Side-chain replacements in an antibody Fv against a mercuric transport protein

The target is the periplasmic component of a bacterial mercuric transport system, possibly a single domain of it. The binder is an antibody Fv with heavy (HC) and light (LC) chains, each numbered sequentially.

Target sequence: MEKVYKVPRMHCNGCAATVERAARSVPGVRSVQVDLARKEVRVVFEEGAADEEQLKRALEQAGYPVAA

Starting Fv: VH: EVQLQESGPGLAKPSQTLSLTCSVTGSSITSGIWNWIRKFPGNKLEYMGYILYSGFAKYNPSLKSQISITRDTSKNHYYLQLNSVTTEDTATYYCARDDGEDGVFDVWGTGTTVTVSS VL: DIVLTQSPASLPVSLGQRATISCRASKSIDDGGINLLHWYQQKPGQPPKPLIYLVSNLESGVPARFSGSGSGTDFTLNIHPVEEEDAATYYCQHFDVDLTTFGGGTKLEIK

Backbone model:
């Protein structure tokens, strides 16, 4: 499953690196791709392992809440 | 038009828990980032923390052991609780909305003054 | 942590003159050309009001006699010409995802 999340607080490459690291730490995440210009993060979950709430919480805890 | 209004006890005693309410109108608190900021005598501002639309809260590390920020979405209120207050917690307390992007506090309440004294 | 030092703490100025307010960060806040530094105006009995965001962008309704500049560690708020309604305390603010901080404030007084 693939999802794109808006992350409005992501302003810089350091922000992008932090967001990527936080997303990759979530079990069931297969790949993470950050688009800094669009302030988006694309996440591909392993089949049957998607936990969007855990992904969103990891980003929140890193200081980069997903837009509602 | 979004409006925020603080309410609280006005007076507290040392060692008590301070509890404040921010009432929000014109927007749902499930949409946005909701903050607490205080101004000390002498006009210094201190950022205290926020609560997200999701209920996740984050605090100024200097207050971490004392502070709790919570919400009641059915009332469209969010709250500040500060444990074990001292006279150093005497301040005007503001609730404020974050713009969600650049960290600008774009809407503020009018403030409520709390004096902590024996 | 970033400490913001404003100067002067008190700034008496005559009507029509220029007021210059400094905000200095304890270390550079520039990240890829982005400086998350904002200015607020607070009049007595009122909450702070956003004035300038991202160093130099005027908030809606803010007169053009206000301007902001700087990058890295040194930031400036300018008011020219100063008018009576500008008597207020001005604060700089730095946003960081881990901690927002404020400068100590500058009280502008009309003499």
């Amino acid at each position: 499953m693939e999802k794109v999340y808006k992350v409005p607080r992501m302003h810089c490459n350091g922000c992008a690196a932090t967001v990527e690291r936080a997303a990759r730490s979530v079990p069931g995440v297969r790949s993470v791709q950050v688009d800094l210009a669009r302030k988006e993060v694309r996440v591909v979950f392993e089949e049957g392992a998607a936990d969007e709430e855990q992904l969103k919480r990891a980003l929140e805890q890193a200081g980069y809440p997903v837009a509602a | 038009e979004v409006q925020l209004q603080e309410s609280g006890p006005g007076l507290a005693k040392p060692s008590q828990t301070l509890s404040l309410t921010c009432s929000v109108t014109g927007s749902s608190i499930t949409s946005g980032i909701w903050n607490w900021i205080r101004k000390f005598p002498g006009n210094k501002l201190e950022y205290m923390g926020y609560i997200l639309y999701s209920g996740f809260a984050k605090y100024n590390p200097s207050l971490k052991s004392q502070i709790s920020i919570t919400r009641d979405t059915s009332k469209n209120h969010y709250y500040l609780q500060l444990n074990s207050v001292t006279t150093e917690d005497t301040a005007t307390y503001y609730c404020a909305r974050d713009d969600g992007e650049d960290g600008v506090f774009d809407v503020w309440g009018t403030g409520t003054t709390v004096t902590v004294s024996s | 942590d970033i400490v913001l030092t404003q100067s002067p703490a008190s700034l008496p100025v005559s009507l029509g003159q220029r007021a210059t307010i400094s905000c200095r960060a304890s270390k550079s806040i520039d990240d890829g050309g982005i400086n998350l530094l904002h200015w607020y105006q607070q009049k007595p009995g009122q909450p702070p009001k956003p004035l300038i965001y991202l160093v130099s962008n005027l908030e809606s309704g803010v007169p053009a006699r206000f301007s902001g500049s700087g990058s890295g560690t040194d930031f400036t708020l300018n008011i020219h010409p100063v008018e009576e309604e500008d008597a207020a305390t001005y604060y700089c603010q730095h946003f960081d995802v881990d901690l927002t901080t404020f400068g100590g404030g500058t009280k502008l007084e009309i003499k």

The site is mostly loop. One part runs from Pro8 to Asn13, with Lys39 on a nearby strand, and the other runs from helical Glu60, Gln61 and Ala62 into the loop ending at Ala68. Antibody residues always carry HC or LC, and residues without either label belong to the target.

The structures here are predictions, and every outcome is computed from them rather than measured. Each variant is built on and compared with the template, the best design so far, beginning with the starting Fv.

Variant 1. HC leucine 52 goes to arginine and HC glutamate 101 to glutamine. HC Leu52 packs against Glu60 and Pro65, while HC Glu101 touches Pro8, hydrogen-bonds to His11 through backbone and forms a salt bridge with Lys39. The variant scores far below the template and cannot be placed reliably on the target. Glutamine lacks the charge for the salt bridge, and arginine brings charge to a packing position, so either could be responsible.

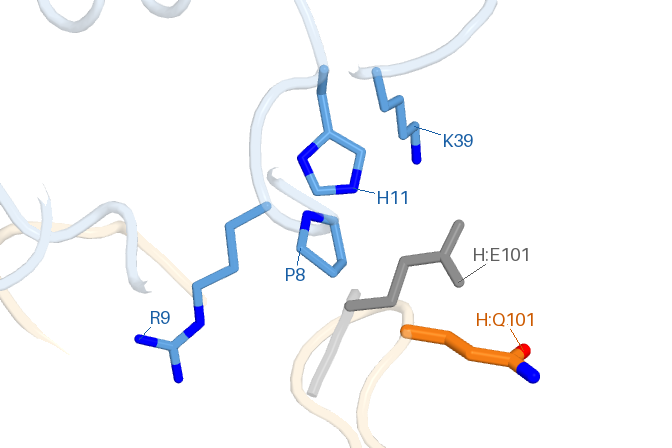
HC glutamate 101 to glutamine, laid onto the template's pose near Pro8, Arg9, His11 and Lys39, with the old side chain gray, the new one orange and the target's residues blue. The close-ups each come from a single predicted structure, whose polar contacts are dashed; only those that persist from model to model count as bonds in the text.

Variant 2. The replacements are HC leucine 52 to histidine, beside Glu60 and Pro65, and LC valine 97 to isoleucine, where valine rests on Gly63 and Tyr64. Together they are predicted to destabilize the complex severely. No dependable binding mode emerges. A polar ring may suit Pro65 poorly, or isoleucine's extra carbon may crowd the target's loop.

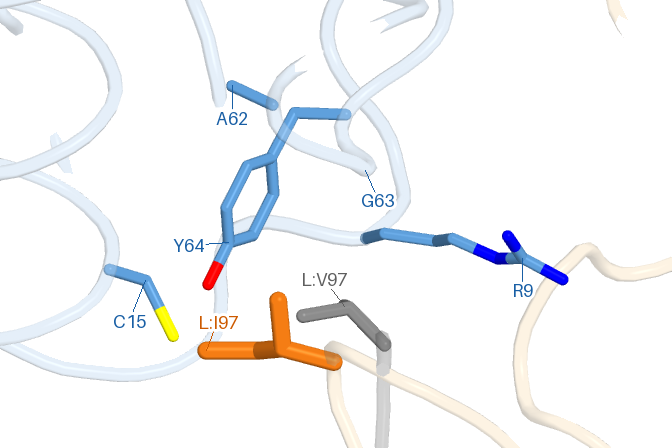
LC valine 97 to isoleucine, laid onto the template's pose near Arg9, Ala62, Gly63 and Tyr64.

Variant 3. HC serine 54, which hydrogen-bonds to Glu60, becomes asparagine, and LC aspartate 31, which lies against Cys12, becomes tryptophan. The pair is predicted to be harmful, and the Fv's placement is uncertain. Both side chains grow, so lack of room at either position is a plausible cause.

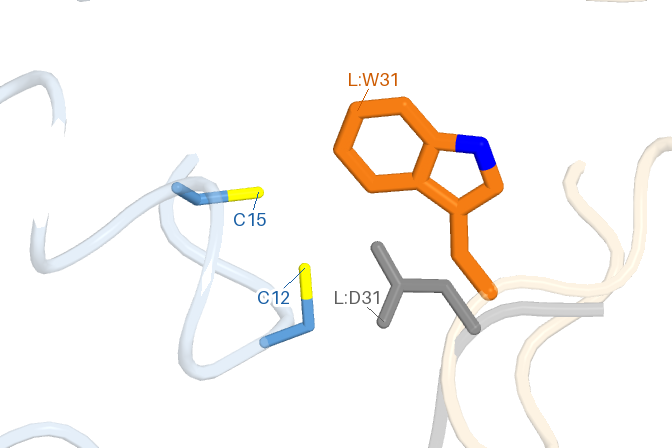
LC aspartate 31 to tryptophan, with Cys12 and Cys15.

Variant 4. A single replacement takes LC leucine 36, packed against His11, to tyrosine. This scores far below the template. There is no trustworthy pose to inspect, but the longer, more rigid and more polar tyrosine probably cannot reproduce leucine's fit against the histidine ring.

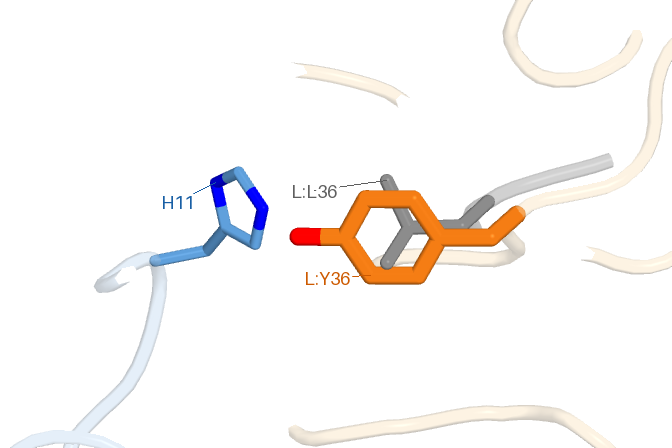
LC leucine 36 to tyrosine, with His11.

Variant 5. HC isoleucine 33 changes to tyrosine and LC glycine 32 to aspartate. The isoleucine only grazes Arg9 and Pro65, and the glycine makes no consistent contact. The combination is predicted to stabilize the complex and becomes the template. HC Tyr33 now packs against Arg9 and Pro65, while LC Asp32 sits against Cys12 and hydrogen-bonds to both the backbone and side chain of Asn13. Aromatic rings pair well with arginine and proline, and a carboxylate readily accepts hydrogen bonds from amides, so both may contribute.

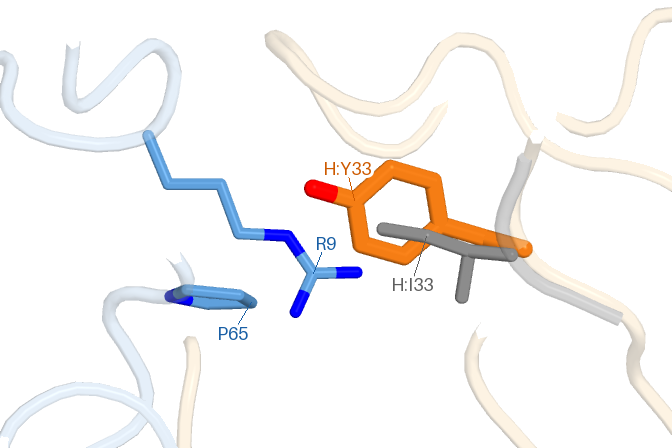
HC isoleucine 33 to tyrosine, with Arg9 and Pro65.

Variant 6. HC tyrosine 33, packed on Arg9 and Pro65, goes to threonine, and HC tyrosine 50, which just brushes Arg9, goes to arginine. The result falls far below the template. HC Thr33 hardly reaches Arg9, and HC Arg50 finds no lasting partner. Their neighbors shift too: HC Leu52 loses Pro65, HC Tyr53 trades Val66 and Ala68 for Pro65, and HC Ser54 gains a backbone hydrogen bond with Glu60. Lost aromatic packing, a positive charge near Arg9, or both may explain the drop.

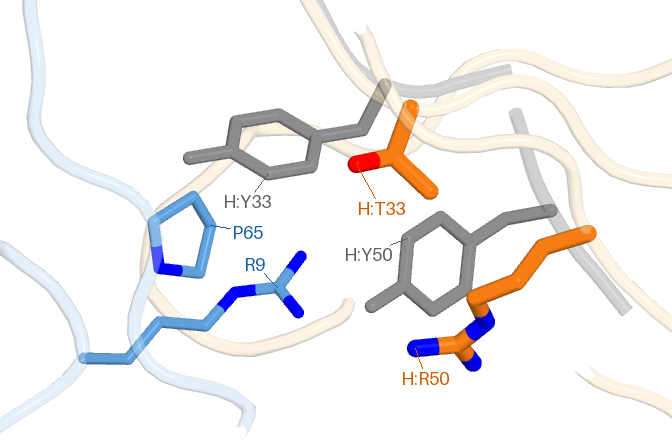
HC tyrosine 33 to threonine and HC tyrosine 50 to arginine, with Arg9 and Pro65.

Variant 7. LC aspartate 32, with its Cys12 contact and its hydrogen bonds to Asn13, is changed to leucine. The replacement is predicted to be harmful. Leucine still packs on Cys12 but cannot hydrogen-bond through its side chain, which suggests that packing alone is not enough here.

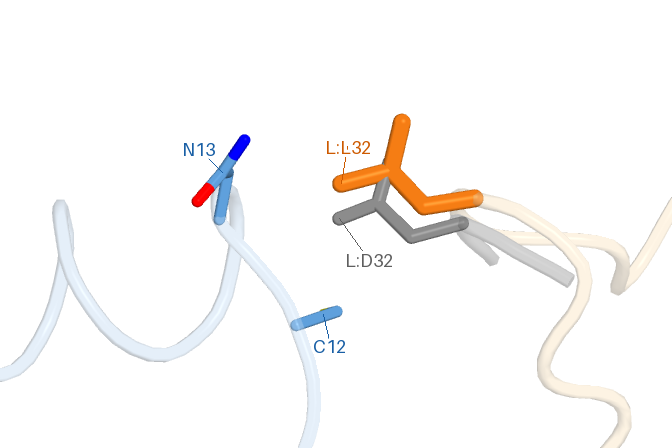
LC aspartate 32 to leucine, with Cys12 and Asn13.

Variant 8. At the same position beside Cys12 and Asn13, LC aspartate 32 goes to asparagine. This variant scores below the template. Although nearly the same shape, asparagine makes only glancing contact with the two residues and does not keep the hydrogen bonds. Taken with the leucine result, this points to the charged carboxylate as the useful feature.

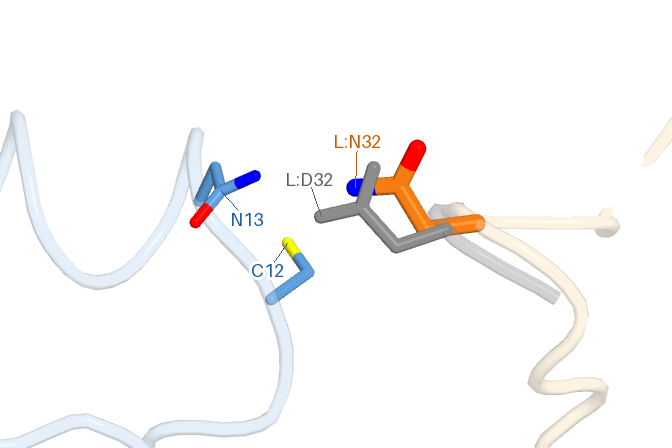
LC aspartate 32 to asparagine, with Cys12 and Asn13.

Variant 9. The replacements are LC leucine 36 to isoleucine, at the His11 contact, and LC valine 97 to serine, at the contact with Gly63 and Tyr64. The prediction is a strongly destabilized complex, with no well-defined pose. Isoleucine branches closer to the backbone than leucine and may fit differently, while serine gives up nonpolar surface. Their effects cannot be separated.

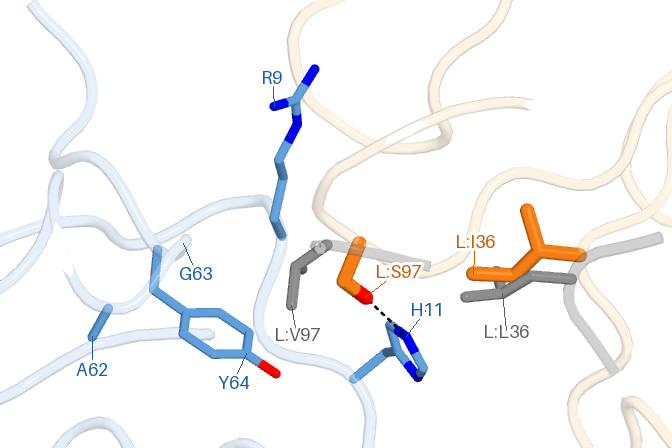
LC valine 97 to serine and LC leucine 36 to isoleucine, with Arg9, His11, Gly63 and Tyr64.

Variant 10. HC aspartate 102, which hydrogen-bonds to His11, becomes threonine. The change is predicted to be helpful and is carried forward in the template. Threonine has no steady contact with the target, so the contacts do not explain the gain. One possibility is that the aspartate's hydrogen bond did not repay the cost of partly burying its charge.

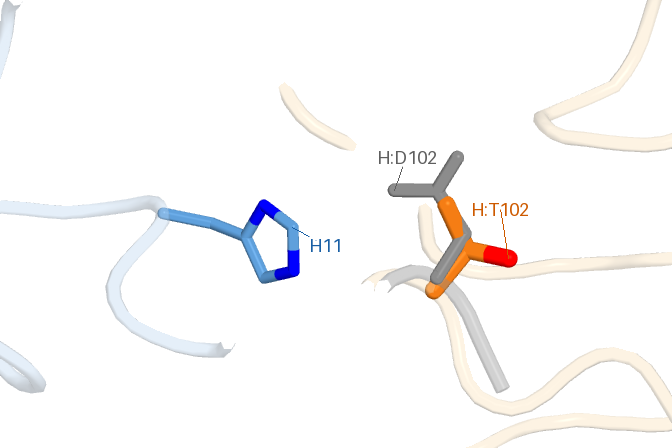
HC aspartate 102 to threonine, with His11.

Variant 11. HC tyrosine 53 goes to histidine and HC glycine 100 to methionine. The tyrosine hydrogen-bonds to the Val66 backbone and packs on Ala68, whereas the glycine only skims Pro8 and Arg9. The variant lands far below the template. HC Met100 gains packing on Pro8 and a backbone hydrogen bond with Arg9, but HC His53 loses the Val66 bond and scarcely meets Ala68. The shorter ring may fall short of the target, or replacing the flexible glycine may strain its loop.

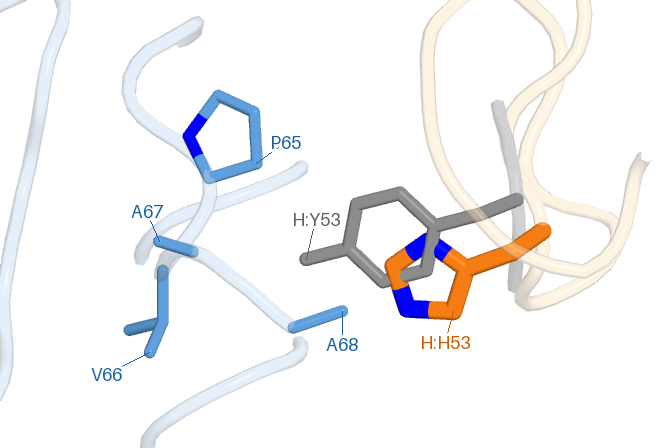
HC tyrosine 53 to histidine, with Pro65, Val66, Ala67 and Ala68.

Variant 12. LC aspartate 31, lying against Cys12, changes to serine. This scores above the template and takes its place. Serine keeps the same contact, so no new interaction accounts for the improvement. A small, neutral side chain may simply sit more comfortably next to the negatively charged LC Asp32.

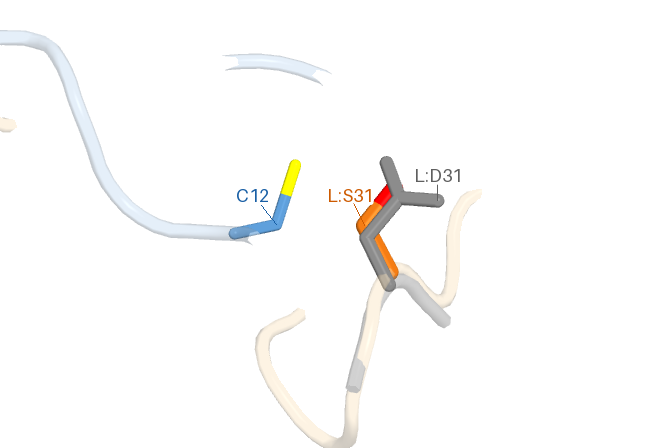
LC aspartate 31 to serine, with Cys12.

Variant 13. LC leucine 36, against His11, now goes to histidine. The replacement is predicted to destabilize the complex. The new ring still packs on His11, and HC Asp98 regains a salt bridge with Arg9 that the starting Fv had, so the contacts alone do not explain the loss. As with tyrosine, a flat ring bearing polar atoms seems a poorer match here than leucine.

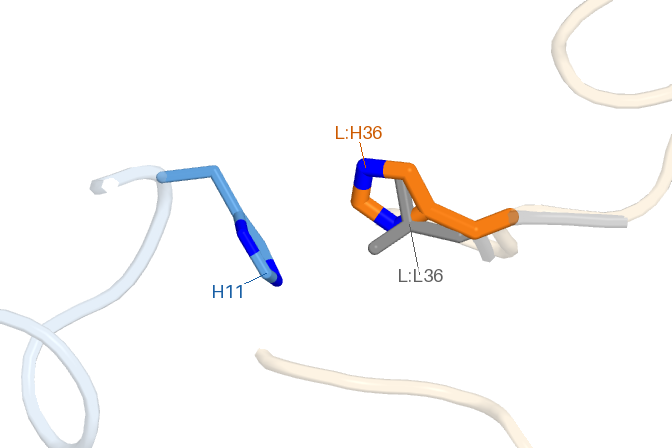
LC leucine 36 to histidine, with His11.

Variant 14. HC glutamate 101, which in this template packs on Pro8 and pairs with Lys39, becomes leucine. The change is predicted to be very harmful, and the model no longer settles on a convincing pose. Leucine could supply packing but not a salt bridge. Since the glutamine in variant 1 also lacks the charge, the link to Lys39 is likely to matter.

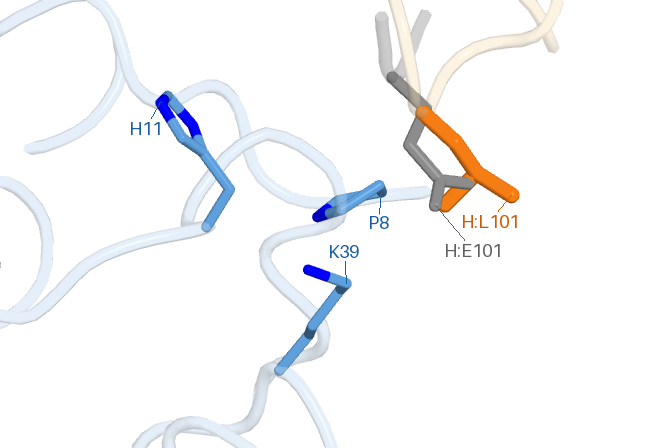
HC glutamate 101 to leucine, with Pro8, His11 and Lys39.

Variant 15. HC leucine 52, on Glu60 and Pro65, goes to tryptophan, and LC leucine 36, on His11, goes to aspartate. The pair scores far below the template and yields no reliable placement. Tryptophan may be too bulky, and aspartate puts a charge where nonpolar packing was. Either could disrupt the interface.

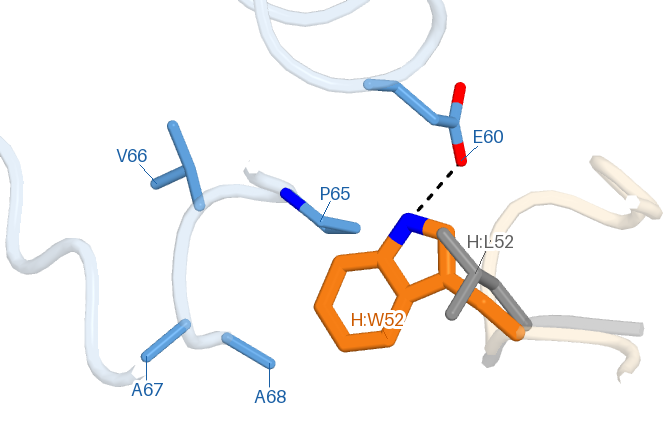
HC leucine 52 to tryptophan, with Glu60, Pro65, Val66 and Ala68.

The best design is variant 12, which carries HC Tyr33, HC Thr102, LC Ser31 and LC Asp32. It scores far above the starting Fv, although its predicted interface is only moderately confident.

Final Fv: VH: EVQLQESGPGLAKPSQTLSLTCSVTGSSITSGYWNWIRKFPGNKLEYMGYILYSGFAKYNPSLKSQISITRDTSKNHYYLQLNSVTTEDTATYYCARDDGETGVFDVWGTGTTVTVSS VL: DIVLTQSPASLPVSLGQRATISCRASKSIDSDGINLLHWYQQKPGQPPKPLIYLVSNLESGVPARFSGSGSGTDFTLNIHPVEEEDAATYYCQHFDVDLTTFGGGTKLEIK

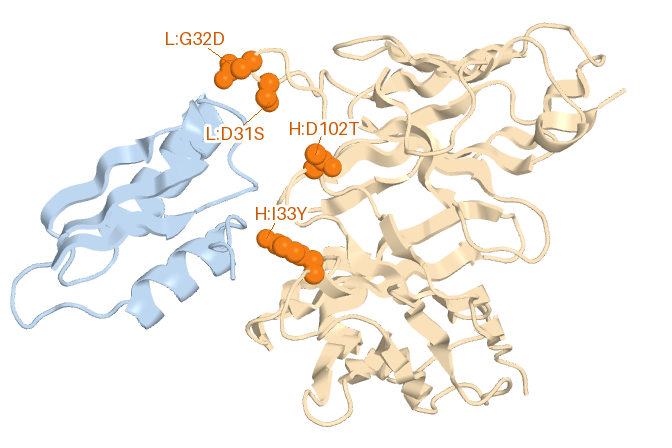
The whole final complex, with the target pale blue, the binder pale orange and the side chains that differ from the start as orange spheres.

For this target, the predictions favor acidic side chains where they have specific partners: HC Glu101 opposite Lys39, and LC Asp32 at Asn13. Neutral replacements score lower at both. At LC 31 and HC 102, by contrast, small neutral residues score above aspartate, even when a hydrogen bond is given up.

The predictions also favor nonpolar and aromatic packing. His11 is covered by LC Ile34 and LC Leu36, and leucine outscores both rings tried alone at LC 36. HC Tyr33 spans Arg9 and Pro65, with LC Phe95 also on Arg9. Along the other part of the site, HC Leu52 and HC Phe56 pack across Glu60, Gln61 and Pro65, HC Ser54 hydrogen-bonds to Glu60, HC Tyr53 reaches Val66 and Ala68, and LC Val97 rests on Gly63 and Tyr64. The case for keeping these is less direct, because they were changed only in pairs or not at all.

The modelled results argue against removing either paired carboxylate or putting a polar ring at LC 36. More tentatively, they discourage extra bulk or charge at HC 52 and shorter side chains in place of the tyrosines at HC 33 and HC 53.